# Fitting a minibinder to a greasy helical surface

A surface of leucines and aromatic rings, broken by scattered polar groups, sets a binder a double task: cover the hydrocarbon closely while finding partners for the polar atoms it buries. The target here is a lipid A biosynthesis N-terminal domain-containing protein from Bacteroidota.

Target sequence: MDLLFQIFGWVGAFGLLTAFYLNSTKKIDASSKAYQWINFICAILLTINAFHINSYPFIIINVFWAGVALQSIFRLYKNPETSD

The 93-residue starting minibinder: QSSKKLKEKKAVARFLIEVLKHLLEKLLEKLVEAMEEGDEESIEKTLQAAAAAAQAIQQGEYFLEEYGDDEDDVEVIESGLEFTVDVAIEILQ

Every effect on binding described here, like every structure, is predicted by computation rather than measured. Each step mutates the best design so far, and its mutations are dropped unless the solution keeps them.

## Step 1: L6A and Q55A

Problem: What follows from trimming binder L6 in helix 1 and Q55 in helix 2 to alanine?

Solution: The design is about as likely to bind as before, by the model. Position 6 has no steady target contact either way. A55 still lies against target L16 and W65 but cannot hydrogen-bond to the N39 backbone, suggesting that this bond is dispensable.

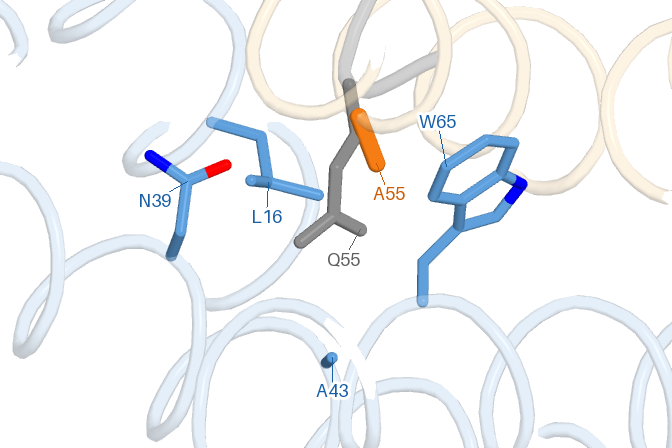
Q55A, with the old side chain gray, the new one orange, and target L16, N39 and W65 blue. Dashes in these pictures mark polar contacts in a single prediction; the text follows the consensus of the predictions, so the two can differ.

## Step 2: E44T and Q59F

Problem: How do E44T and Q59F, both in helix 2, affect the binder?

Solution: A weaker binder is expected. T44 settles against target I53. F59 meets target N39, W65 and A69, but its ring cannot supply glutamine's hydrogen bond to Q36. Losing that polar partner may outweigh the added packing.

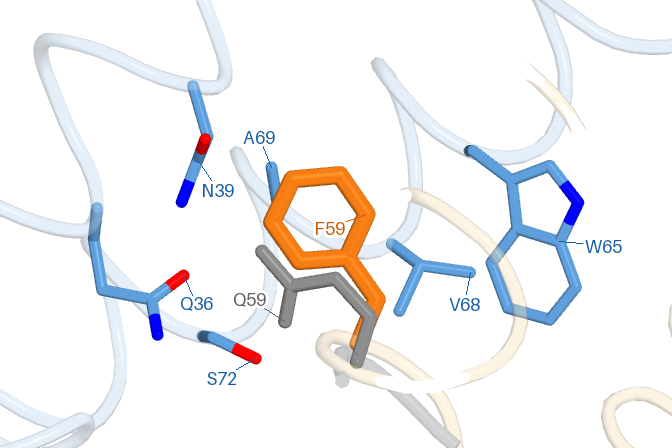
Q59F among target Q36, N39, W65 and A69.

## Step 3: A51Q and L81F

Problem: What happens with A51Q in helix 2 and L81F in helix 3?

Solution: The model makes binding far less likely. Q51 reaches beyond target A13 to L16 and L46, while binder Q48 stops packing against that L46, which hints at crowding. F81 touches target W65 as leucine does, though it could share the blame.

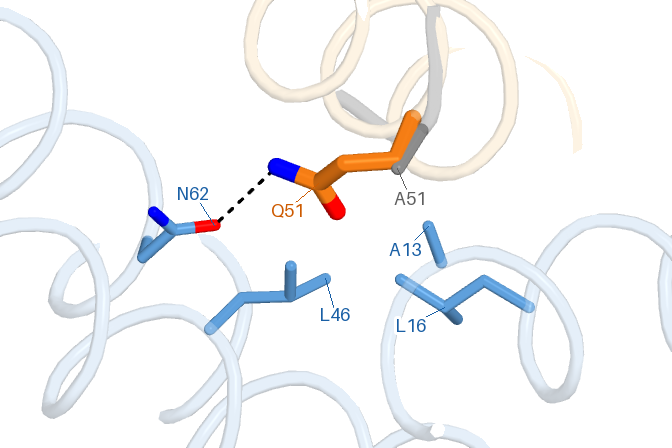
A51Q facing target A13, L16 and L46.

## Step 4: E40S, Q55Y and D73L

Problem: How does the binder fare with E40S, Q55Y and D73L?

Solution: It is expected to be a weaker binder. Y55 spreads onto target A43 and A69 but gives up the bond to the N39 backbone, and S40 makes no steady contact. In helix 3, L73 cannot keep aspartate's salt bridge to target R75, although binder E66 picks one up. Either the bulky ring or the lost charge could be responsible.

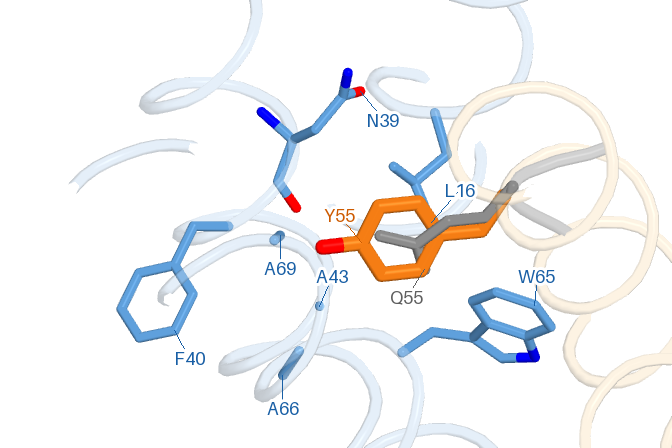
Q55Y beside target L16, N39, A43, W65 and A69.

## Step 5: A56L and T84P

Problem: What do A56L in helix 2 and T84P in helix 3 do?

Solution: Binding becomes far less likely, by the model. No reliable complex emerges, so the new contacts are unknown. Beforehand, A56 rests on target W65 and T84 hydrogen-bonds to it. Proline lacks the hydroxyl and tends to break helices, while leucine may overfill alanine's space.

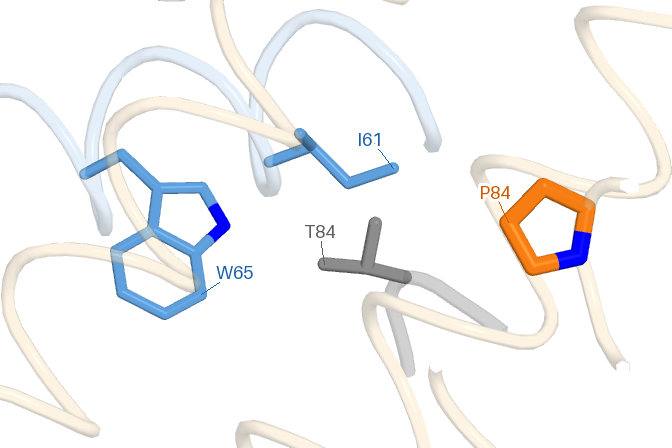
T84P, laid onto the earlier design's pose, near target I61 and W65.

## Step 6: A56Y and Q58N

Problem: What is the effect of pairing A56Y with Q58N in helix 2?

Solution: The pair is expected to give a weaker binder. N58 keeps a hydrogen bond to target Y35 and adds bonds to N39 and the L16 backbone. Y56 stays on target W65, but helix 3 loses contacts through binder I77, L81 and F83. The tyrosine may be nudging that helix aside.

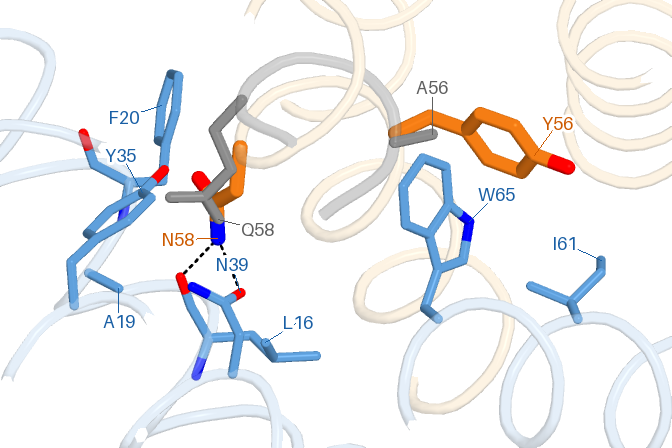
Q58N and A56Y with target L16, Y35, N39 and W65.

## Step 7: A51V, Q59I and D73F

Problem: A51V, Q59I and D73F each add hydrophobic character; what results?

Solution: A much weaker binder is expected. V51 touches more of the target but, like Q51, comes with the loss of binder Q48's packing against target L46. I59 forfeits the hydrogen bond to target Q36, and F73 the salt bridge to target R75. Extra hydrocarbon apparently fails to repay these losses.

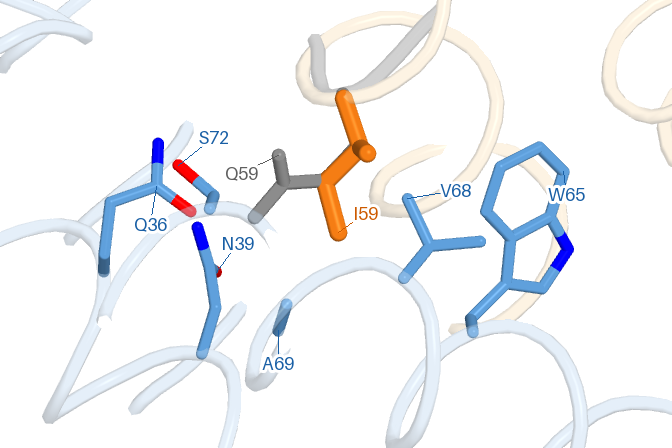
Q59I near target Q36, N39, W65 and V68.

## Step 8: L47M, A54R and L81F

Problem: How does the design respond to L47M, A54R and L81F?

Solution: It is less likely to bind, by the model. M47 keeps target W10 and A13 and adds G9, R54 stays on target F20, and F81 on target W65. These contacts do not explain the decline. Helix 1 may shift, since binder L24 and M35 lose their packing while L31 gains some.

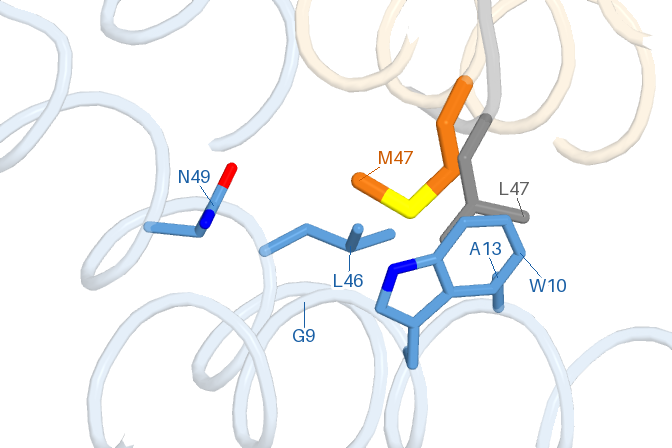
L47M against target G9, W10 and A13.

## Step 9: A56M and Q59N

Problem: A56M lengthens one side chain and Q59N shortens another; what is the net effect?

Solution: This variant is expected to be a much weaker binder. N59 no longer bonds to target Q36. M56 extends to target F64, while binder L81 and T84 lose their hold on target W65. As with tyrosine, bulk at position 56 may disturb helix 3.

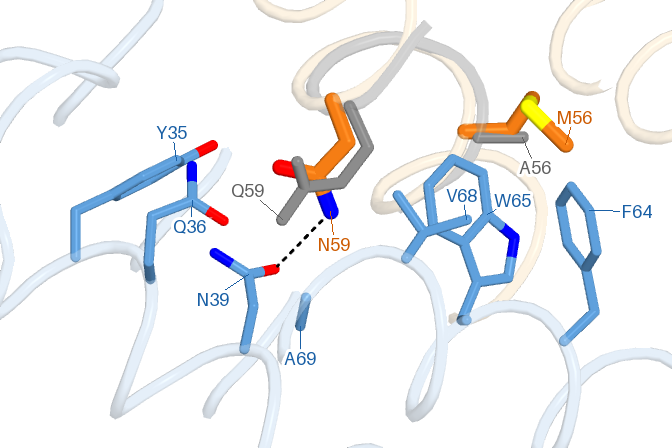
Q59N and A56M around target Q36, F64 and W65.

## Step 10: E44Q, Q58N and F63Y

Problem: What comes of E44Q, Q58N and F63Y along helix 2?

Solution: A stronger binder is expected, and all three mutations carry forward. Where E44 only grazes the target, neutral Q44 lies against target Q6 and hydrogen-bonds to N49. Y63 turns phenylalanine's glancing contact into packing on target V68 and hydrogen bonds to Q71, S72 and the V68 backbone. N58 keeps the bond to target Y35. The new polar pairings plausibly help, though no mutation is tested alone.

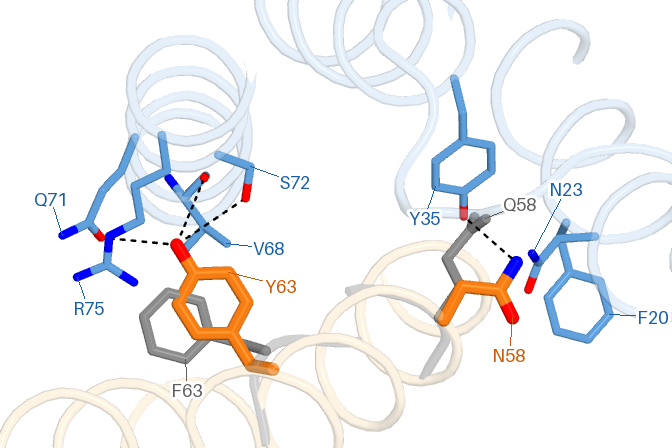
Q58N and F63Y with target F20, Y35, V68, Q71 and S72.

## Step 11: A51G and Q55A

Problem: What happens when A51G and Q55A shrink neighbouring turns of helix 2?

Solution: The model rates binding more likely, so both are kept. G51 merely brushes target A13 and L16, and A55 leaves target N39 while retaining L16 and W65. Binder L24, L31 and Q48 gain contacts with target L17, W10 and A50, respectively, so less bulk may let the helices sit closer. Q55A also appears in the neutral step 1, suggesting that glycine or the changed background matters.

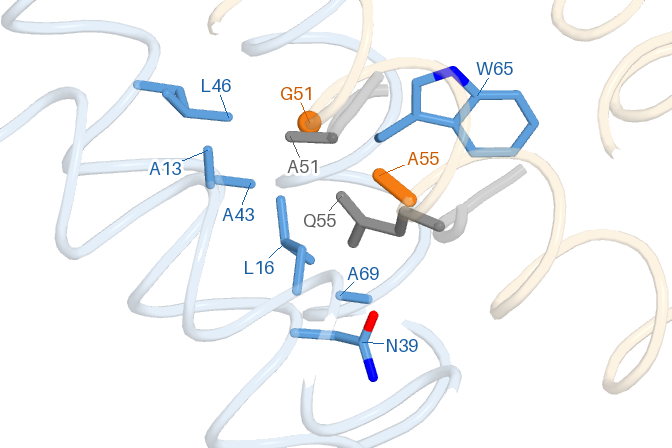
Q55A and A51G opposite target A13, L16, L46 and W65.

## Step 12: V76L and I91E

Problem: How do V76L and I91E in helix 3 play out?

Solution: The result is expected to be a stronger binder and becomes the best design so far. Binder L76 covers target F64 as valine does, while E91 largely lets go of target F58. Binder I77 and L81 also lose contacts, so the interface offers little explanation. Leucine's greater preference for helices might contribute.

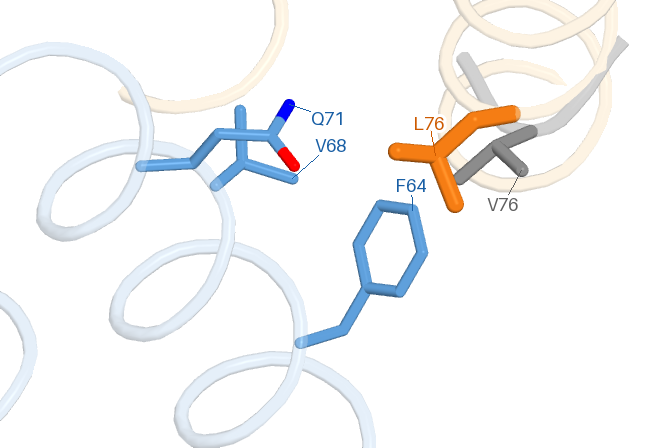
V76L beside target F64, V68 and Q71.

## Step 13: L31V, Q59R and L76Y

Problem: What do L31V, Q59R and L76Y, one in each binder helix, produce?

Solution: By the model, the design is far less likely to bind. The shorter V31 nearly loses target W10, and Y76 adds target V68. R59 preserves the hydrogen bonds to target Q36 and S72, but binder Y63 loses its own to target S72 and the V68 backbone. The larger newcomers may crowd Y63.

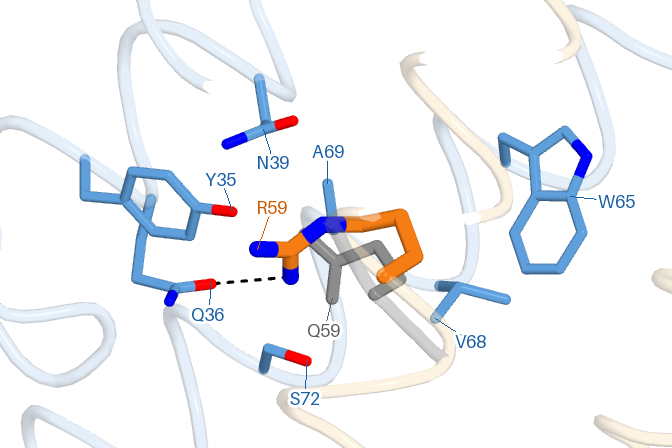
Q59R among target Q36, W65, V68 and S72.

## Step 14: Y62F and F83K

Problem: Y62F removes a hydroxyl and F83K adds a charge; what follows?

Solution: Expected binding strength is essentially unchanged, and neither is kept. F62 retains target A30, S31, Q36 and S72, so the ring seems sufficient. K83 gives up phenylalanine's packing on target P57 and I60 and only skims I61, suggesting that this patch contributes little.

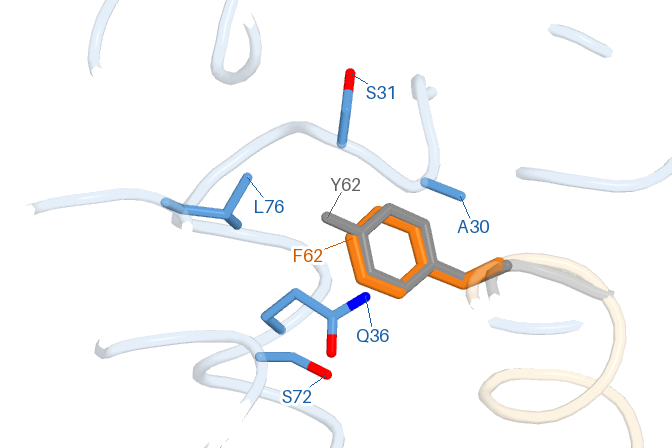
Y62F against target A30, S31, Q36 and S72.

## Step 15: I43Y and Q59E

Problem: Where do I43Y and Q59E in helix 2 leave the design?

Solution: They are expected to make it a much weaker binder. Y43 keeps target W10 and bonds to Q6, but binder E40 and Q44 stop packing on that glutamine. E59 retains the bond to target S72 and loses the one to Q36. Burying a carboxylate against target W65 and V68 is probably costly.

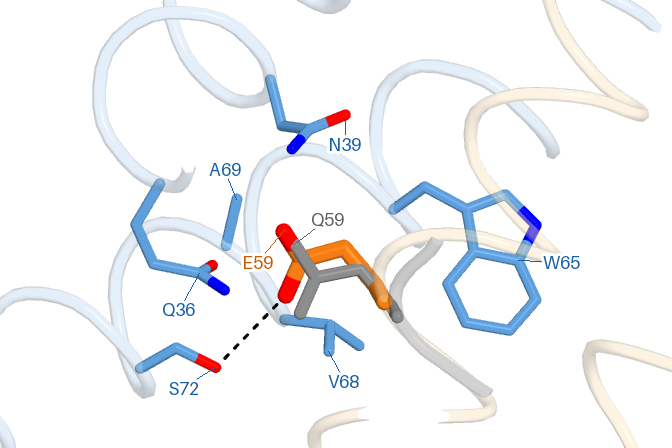
Q59E near target Q36, W65, V68 and S72.

## Step 16: N58R and L76A

Problem: What changes when the binder takes N58R and L76A?

Solution: Binding is less likely, by the model. R58 trades asparagine's hydrogen bonds to target Y35, N39 and the L16 backbone for bonds to N23 and S24. A76 scarcely reaches target F64. Either the rerouted bonds or the lost hydrophobic cover could account for this.

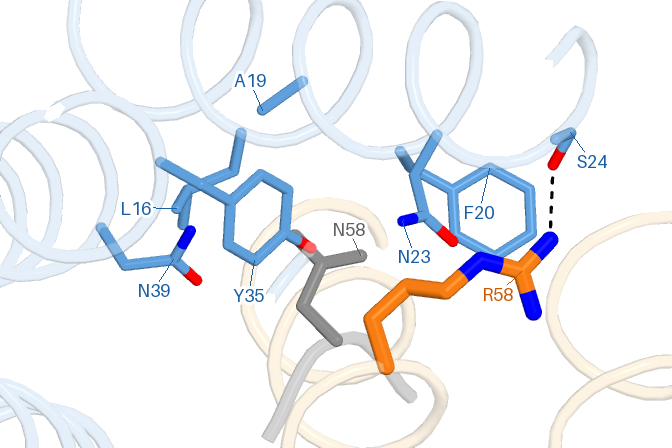
N58R with target L16, N23, S24, Y35 and N39.

## The resulting design

The best design overall comes from step 12 and carries E44Q, A51G, Q55A, Q58N, F63Y, V76L and I91E. It is expected to be a much stronger binder than the start, and its interface is predicted with confidence.

Final sequence: QSSKKLKEKKAVARFLIEVLKHLLEKLLEKLVEAMEEGDEESIQKTLQAAGAAAAAINQGEYYLEEYGDDEDDVELIESGLEFTVDVAIEELQ

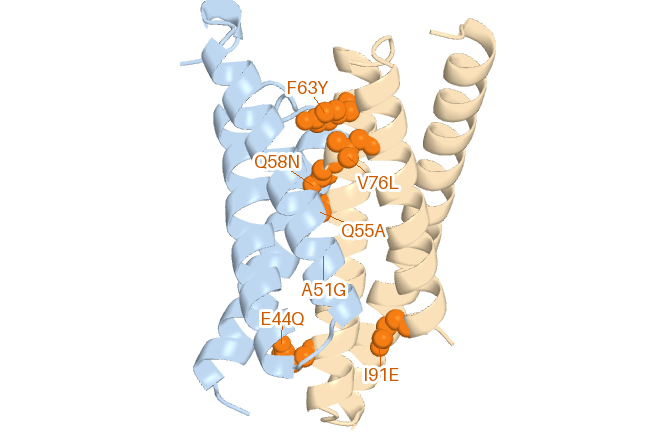
The final complex, with the target pale blue, the binder pale orange, and side chains that differ from the start as orange spheres.

## What this target wants

Because the mutations come in groups, these preferences are inferences. The predictions favor a helix 2 that meets polar groups with neutral partners: binder Q44 and Q48 at target N49, N58 at target Y35 and N39, Q59 at target Q36 and S72, and Y63 at target Q71 and S72. Every variant replacing Q59 is predicted to bind more weakly.

Between these anchors, they favor small binder residues: glycine at 51 and alanine at 55 and 56. Around them, binder L31, I43 and L47 cover target W10, binder L76 covers target F64, and either aromatic ring tried serves at 62. Binder positions 83 and 91 appear to tolerate charge.

The predictions disfavor bulk at binder positions 51, 55 and 56, charge at 58 or 59, proline at 84, and hydrophobic replacements for D73, which pairs with target R75.